Scientist: A tryptophan sits in one of the helices at this site, on a PIN domain-containing protein from Katanobacteria. Here are the sequences, each numbered sequentially, with no antibody numbering scheme.

Target: MDIFIDASAFIALWNADDTNHKAAITKSQTLVQENAQVFTSNIVVCEVLTVLSLRISKQKALEFGETVFDNGLNVVLIDEDLQHDSWEIFRKIAGKNVSFFDCTAFALMQSVDVKKVFSFDQDFKKQGFYLV

Starting nanobody: QVQLVESGGGLVQAGDSLRLSCAASGRRIFQPYVGWFRQAPGKERERVASILILSGIIDYADSVKGRFTISRDNAKRTLYLQMNTLKPEDTAVYYCAAKAQSGVIYWGQGTQVTVSS

A model of the two together, with the target as the first chain:
């Protein structure tokens, strides 16, 4: 597992009106060309399904879900230990704009020693991760 | 680990349609790139249509845009190529392909499509 994909990247890929849509498409093509080992979390999937359903349509959310669930993408479970680690990170981070969802990603990436993220959220960079 | 089997090829007349199928079996591993390729006699294998799985974005070779449609049925693990308005220059062996994250490309055995004028 080399590159974590967060919700902002999936939303950009699956919403043609997203300001980062074209950049997300280009980056995803590069990741395939470089044989990148990508993964995400169940929390990211939940967030993306919800956002696509509310912002675009139920149909778009179903298309995303079928792509993720039916193609063997590595979706890591945020278990009890990771949830606890996420809570500790959330308590320590001062800014109101860093969501608990982001903290689950930080905790997961730290637990598996992954530095790279496919994201458009600068909070990952602020936490010392490398935006791909 | 993954096996791909094409079907649906044959001999047709110019202007006809064909639908190719590619059934996948074996381990379910993430394949970020899937597509159809073709190789005419004496030519290099060329991409016909592909899907970038993370986004669902589809890309077509210019020579087939508007005539061919790639699609897939995830539940059946099957990739399709609907080929409409076939031309003699579409004559080739058609291959399906899936690229694993490792960089390994799995190929089917190919199915012959022959378009007579």
């Amino acid at each position: 597992m080399d590159i974590f994909i967060d919700a902002s990247a999936f939303i950009a890929l699956w919403n043609a009106d997203d300001t980062n849509h074209k950049a997300a498409i280009t980056k995803s093509q590069t990741l395939v060309q470089e044989n990148a080992q990508v993964f995400t979390s169940n929390i990211v999937v939940c967030e993306v399904l919800t956002v696509l359903s509310l912002r675009i349509s139920k149909q778009k959310a179903l298309e995303f879900g079928e792509t993720v669930f039916d193609n063997g993408l590595n979706v890591v479970l945020i278990d009890e230990d990771l949830q606890h680690d996420s809570w500790e990170i959330f308590r320590k981070i001062a800014g109101k704009n860093v969501s608990f969802f982001d903290c689950t990603a930080f905790a997961l990436m730290q637990s598996v020693d992954v530095k790279k993220v496919f994201s458009f959220d600068q909070d990952f960079k602020k936490q010392g991760f490398y935006l791909v | 680990q993954v096996q791909l089997v094409e079907s649906g090829g044959g001999l047709v007349q110019a202007g006809d349609s064909l639908r190719l199928s590619c059934a996948a079996s074996g381990r379910r591993i993430f394949q970020p790139y899937v597509g159809w390729f073709r190789q005419a006699p004496g030519k290099e294998r060329e991409r016909v249509a592909s899907i970038l799985i993370l986004s669902g974005i589809i890309d077509y070779a210019d020579s087939v845009k508007g005539r061919f449609t790639i699609s897939r049925d995830n539940a059946k693990r099957t990739l399709y190529l609907q080929m409409n308005t076939l031309k003699p220059e579409d004559t080739a062996v058609y291959y399906c392909a899936a690229k694993a994250q490792s960089g390994v490309i799995y190929w089917g055995q190919g199915t012959q499509v022959t378009v007579s004028s």

Colleague: That is the target's W14, which hydrogen-bonds to the backbone of the binder's L54 in CDR2. CDR1 lies against the target's loop from D70 to L73, and CDR3 against its stretch from V32 to V38. All structures and outcomes here are model predictions, so experiments might show something different.

Scientist: Do P32→I in CDR1 and Q101→Y in CDR3 weaken or strengthen the grip?

Colleague: They are predicted to weaken it greatly. P32 rests on the target's V32, while Q101 hydrogen-bonds with Q37 and the backbone of V38. The variant has no reliable placement, and either change could be responsible.

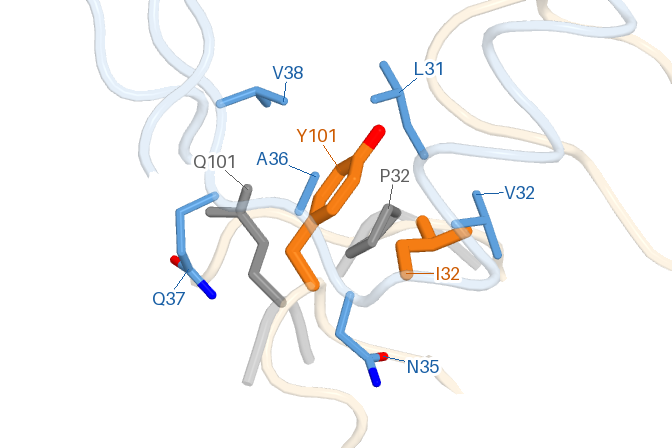
P32→I and Q101→Y near the target's V32, Q37 and V38, with old side chains gray, new ones orange and target residues blue. Throughout, dashed lines are the polar contacts of just the one model drawn; some don't hold up in repeat predictions, and the text doesn't count them.

Scientist: Do S55→A and I57→L in CDR2 make a better binder?

Colleague: Yes, by prediction, and this variant becomes the parent. Position 55 still touches the target's L13, and 57 its I25. Shedding a hydroxyl and moving a branch may suit these hydrophobic partners, though the credit is shared.

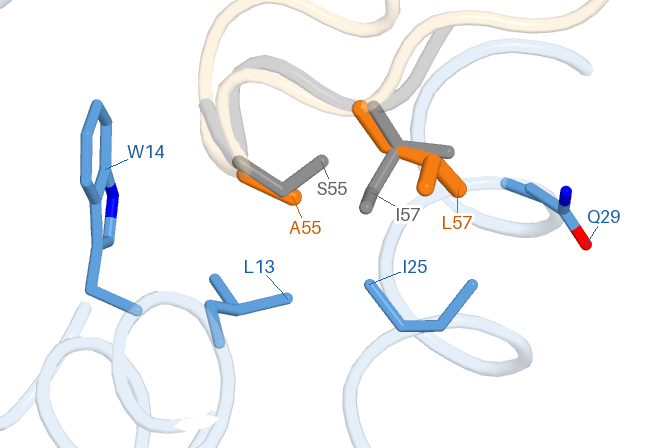
S55→A and I57→L beside the target's L13 and I25.

Scientist: After L52→E in CDR2, how well does it bind?

Colleague: Far less well, the prediction says. The leucine lies against the target's V32, whereas the glutamate variant finds no convincing position. Burying a charge against valine is probably costly.

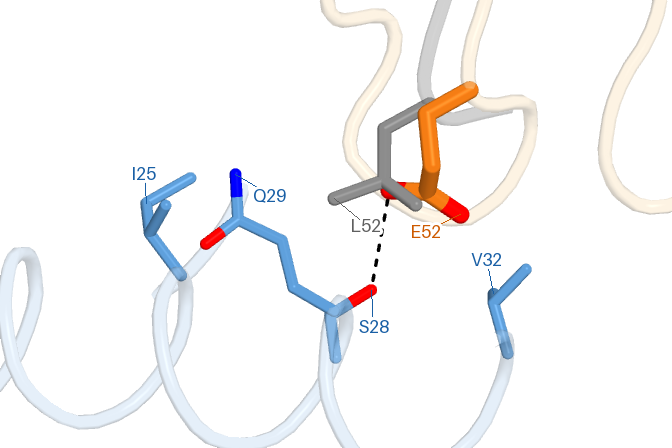
L52→E near the target's Q29 and V32.

Scientist: Might the L54→G variant be expected to bind differently?

Colleague: Yes, much poorer binding is expected. L54 contacts the target's I5 and bonds to W14 through its backbone. With glycine, no clear binding mode emerges, perhaps because it removes hydrophobic bulk and loosens the loop.

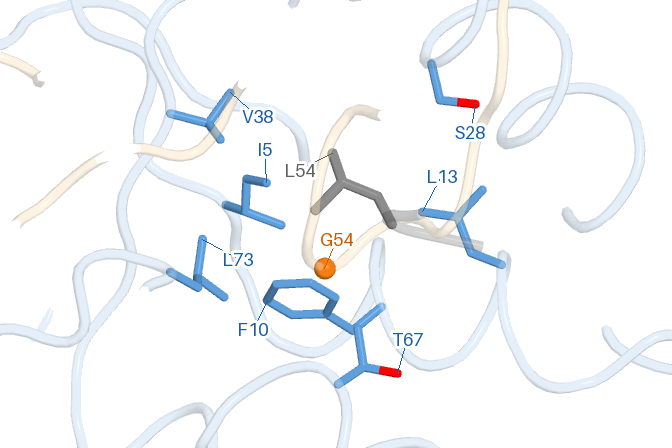
L54→G among the target's I5, F10, L13 and L73.

Scientist: Would ordering A55→Y with G56→K give me a better binder?

Colleague: No, a far worse one is predicted. A55 sits against the target's L13, and G56 grazes W14. The variant cannot be placed with confidence, so two large side chains may crowd this turn of CDR2.

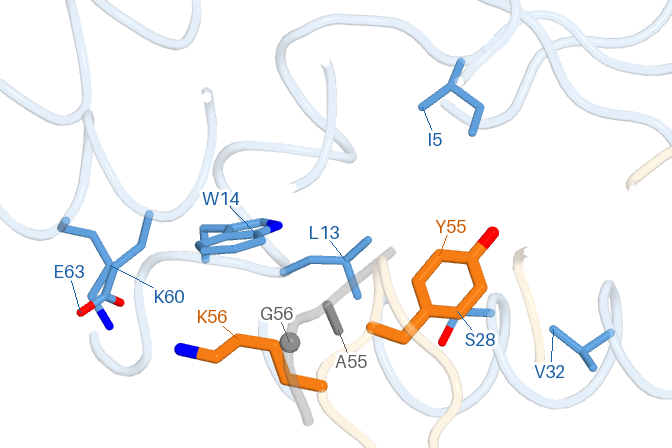
A55→Y and G56→K near the target's L13 and W14.

Scientist: Describe how V34→I in CDR1 with V104→E in CDR3 compares with the parent.

Colleague: It is predicted to bind more tightly, and both changes carry forward. Neither position touches the target consistently, before or after, so the contacts leave the gain unexplained.

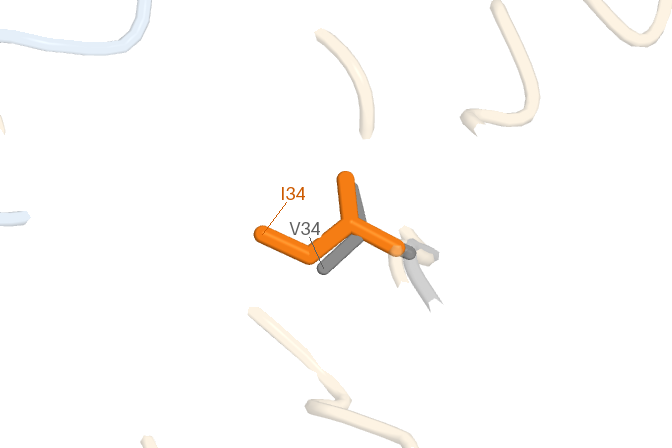
V34→I, with no target residue close enough to be drawn.

Scientist: Do A55→T and L57→I weaken or strengthen the grip?

Colleague: The predicted grip weakens sharply. The parent's contacts with the target's L13 and I25 give way to an uncertain pose. Both new side chains branch near the backbone and may fit awkwardly, although the starting design accommodates isoleucine at 57.

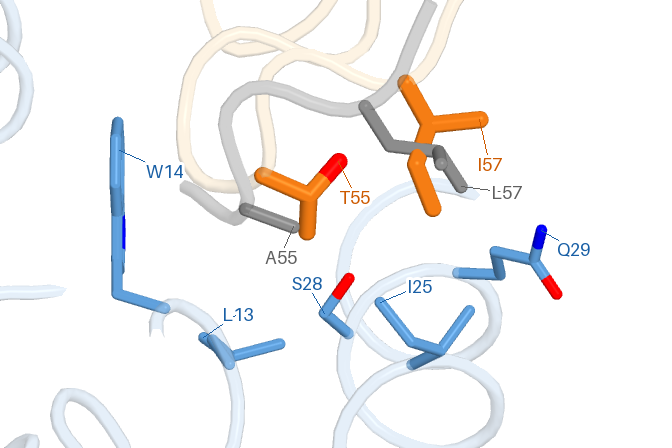
A55→T and L57→I beside the target's L13 and I25.

Scientist: Do R28→P and F30→D in CDR1 make a better binder?

Colleague: No, a much worse one in the model. In the parent, R28 brushes the target's D70, and F30 covers N71, G72 and L73. The variant has no dependable pose. Proline constrains the loop and aspartate replaces a hydrophobic ring with a charge, so either could hurt.

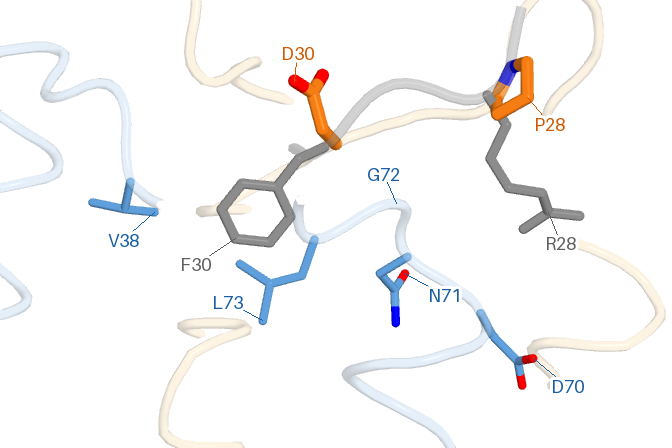
R28→P and F30→D by the target's D70, N71, G72 and L73.

Scientist: After Q31→F in CDR1, how well does it bind?

Colleague: Probably better, going by the prediction, so this is the new parent. Both side chains only skim the target's N71, and the binder's I53 stops packing against that residue. Nothing there accounts for the improvement.

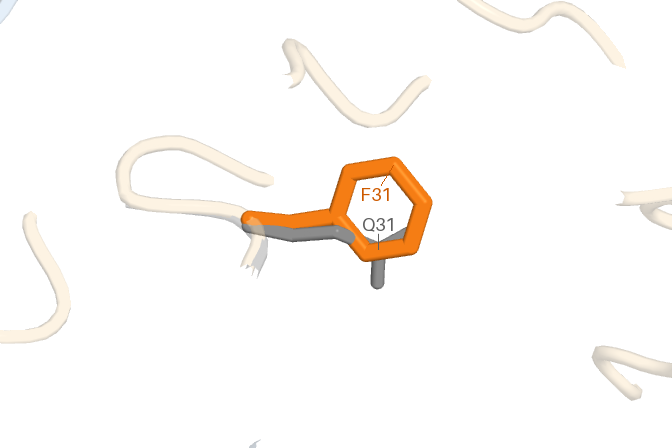
Q31→F, with no target residue near enough to be shown.

Scientist: Might P32→Y alone be expected to bind differently?

Colleague: No, similar binding is expected, and the parent stays. Tyrosine keeps the contact with the target's V32, adds L31, A36 and V38, and hydrogen-bonds to A36's backbone. The binder's Y33 also reaches V32. But its L54 leaves the target's L73, and its N74 and K99 lose bonds to E66 and N35, so gains and losses seem to cancel.

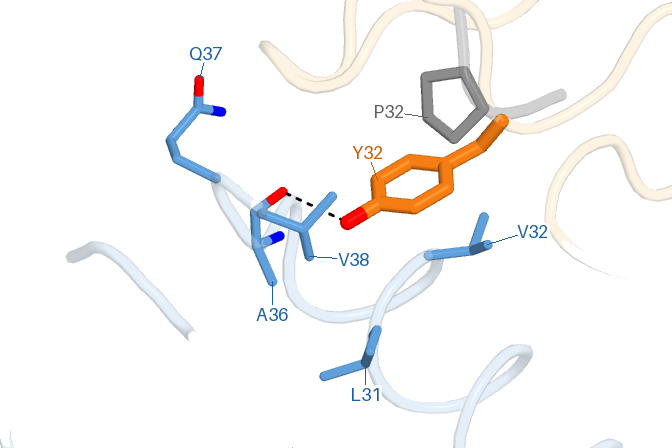
P32→Y against the target's L31, V32, A36 and V38.

Scientist: Would ordering S102→L with G103→Y in CDR3 give me a better binder?

Colleague: No, the prediction is far worse. The larger residues turn glancing contacts into packing, leucine on the target's Q37 and tyrosine on N35. Yet the binder's R28, K99 and Q101 lose hydrogen bonds to D70, V32 and Q37, respectively. The bulk may push the loops out of position.

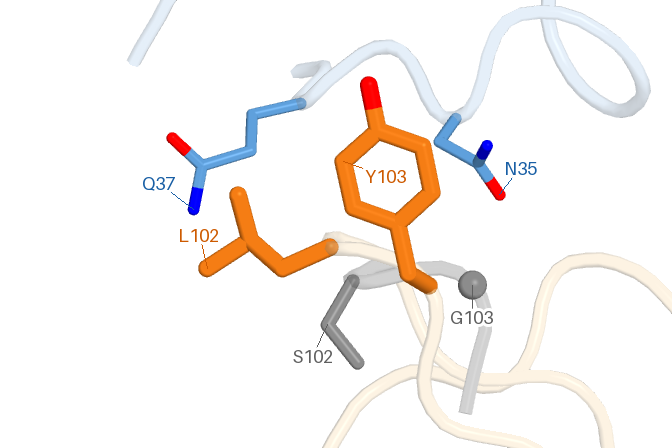
S102→L and G103→Y beside the target's N35 and Q37.

Scientist: Describe how Q101→M compares with the parent.

Colleague: It is predicted to bind much more weakly. Methionine lies along the target's A36, Q37 and V38 and keeps the main-chain bond to Q37, but lacks the amide that bonds to V38's backbone. The binder's L54 also loses L73. Extra packing apparently cannot replace that polar match.

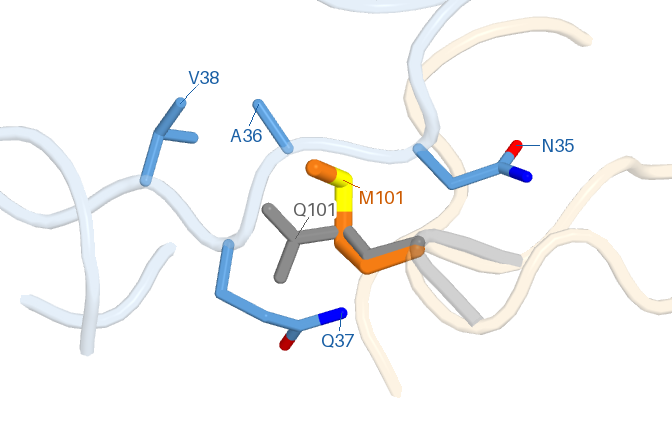
Q101→M along the target's A36, Q37 and V38.

Scientist: Do A55→Q in CDR2 and K99→G in CDR3 weaken or strengthen the grip?

Colleague: They weaken it severely in the model. Glutamine trades the target's L13 for I25 and S28, hydrogen-bonding to the latter, while glycine forfeits lysine's bonds to N35 and the backbone of V32. The binder's L54 also comes off I5 and L73. A displaced CDR2 or the missing lysine could explain it.

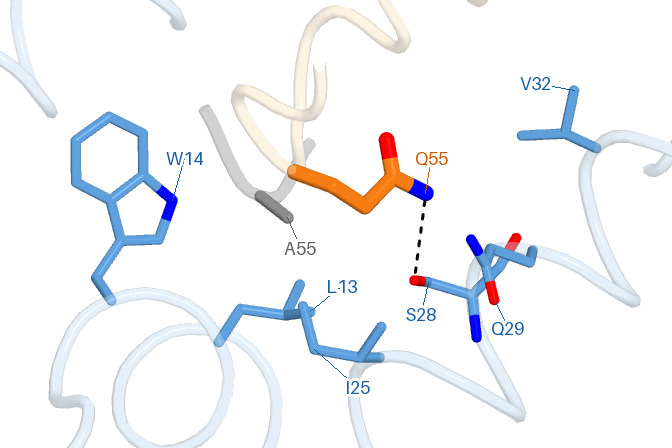
A55→Q near the target's L13, I25 and S28.

Scientist: Do F30→V in CDR1 and G103→L in CDR3 make a better binder?

Colleague: No, a far worse one is predicted, with no trustworthy pose. Valine may be too short to span the target's N71, G72 and L73 as the ring does, and leucine may crowd N35, which glycine only grazes.

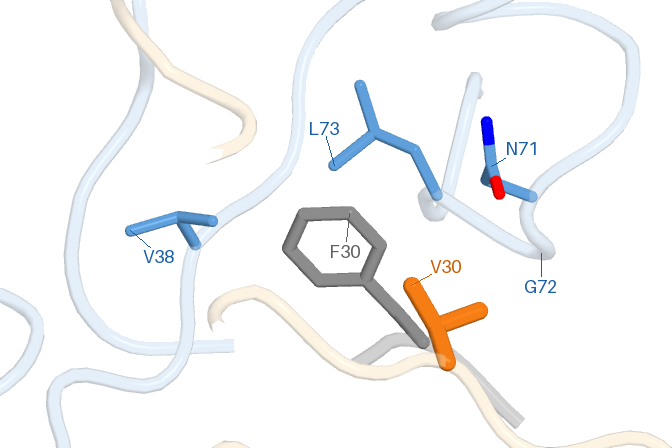
F30→V, laid onto the parent's pose, by the target's N71, G72 and L73.

Scientist: After I53→S in CDR2, how well does it bind?

Colleague: Probably better, the model says, and it becomes the parent. Isoleucine lightly touches the target's W14, T67 and N71, and serine only T67. The binder's framework N74 gains bonds to the backbone of T67 and F69 and packs against N71, while its R72 loses a bond to N71. The smaller residue may let the framework settle closer.

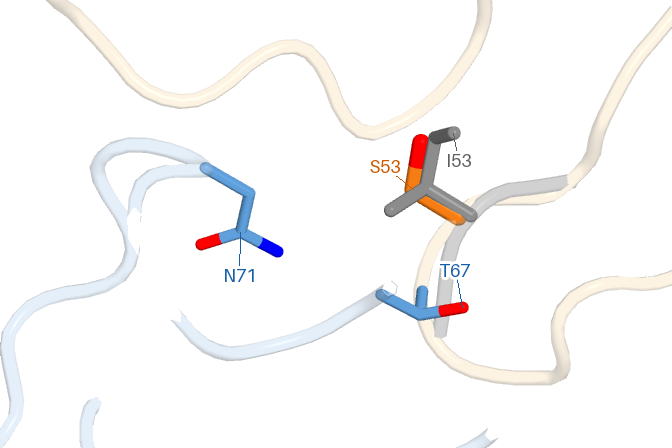
I53→S near the target's T67 and N71.

Scientist: Might P32→W with Q101→R be expected to bind differently?

Colleague: Yes, much poorer binding is expected. Tryptophan adds the target's L31 and V38 to its V32 contact, but arginine merely rests on Q37, losing both of glutamine's hydrogen bonds. The binder's L52 and L54 also leave Q29 and F10. The methionine result makes position 101 the likelier cause, without clearing tryptophan.

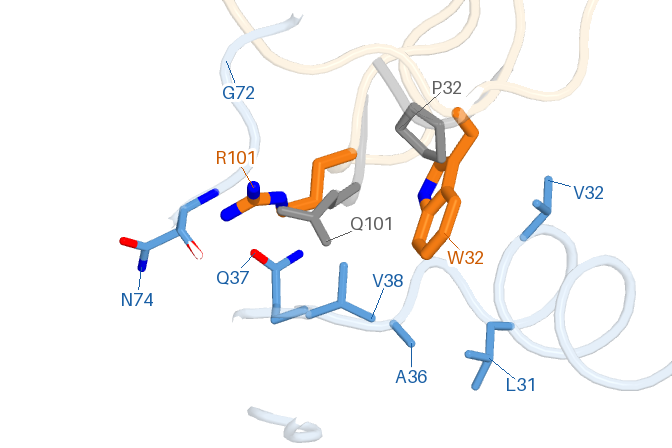
P32→W and Q101→R by the target's L31, V32, Q37 and V38.

Scientist: Would ordering R28→I in CDR1 give me a better binder?

Colleague: No, a much worse one by prediction. Arginine hydrogen-bonds to the backbone of the target's D70, which isoleucine's side chain cannot do, and the variant has no settled pose. Positive charge near that aspartate may matter too.

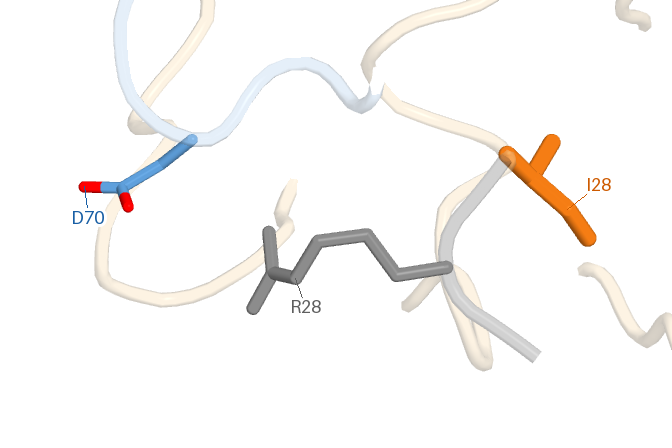
R28→I, laid onto the parent's pose, beside the target's D70.

Scientist: Which design comes out best overall?

Colleague: The one carrying Q31→F, V34→I, I53→S, S55→A, I57→L and V104→E. It is predicted to bind far better than the start, with a confidently modelled interface.

Final nanobody: QVQLVESGGGLVQAGDSLRLSCAASGRRIFFPYIGWFRQAPGKERERVASILSLAGLIDYADSVKGRFTISRDNAKRTLYLQMNTLKPEDTAVYYCAAKAQSGEIYWGQGTQVTVSS

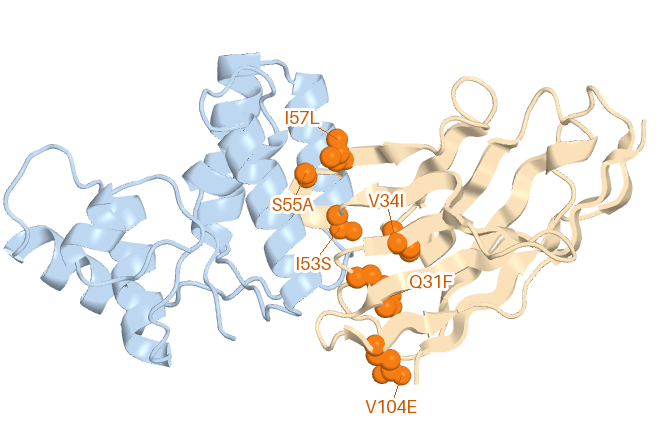
The whole final complex, with the target pale blue, the binder pale orange and side chains that differ from the start as orange spheres.

Scientist: So what does this target want from a binder?

Colleague: The predictions favor hydrophobic side chains in CDR2: leucine at 54 against the target's I5 and F10, with its backbone bonded to W14, leucine at 52 by Q29, and the pairing of A55 and L57 on L13 and I25. They also favor polar groups that meet the target's backbone, with arginine at 28 for D70 and glutamine at 101 for V38. Serine at 53 seems to help the binder's N74 reach the backbone of E66, T67 and F69.

The binder's F30, over the target's N71 to L73, and K99, bonded to V32 and N35, look worth keeping, though neither is changed alone. Position 32 accepts proline or tyrosine. The predictions argue against glutamate at 52, glycine at 54 and losing the polar groups at 28 or 101. Less certainly, since those changes come in pairs, they discourage added bulk at 55, 56, 102 and 103.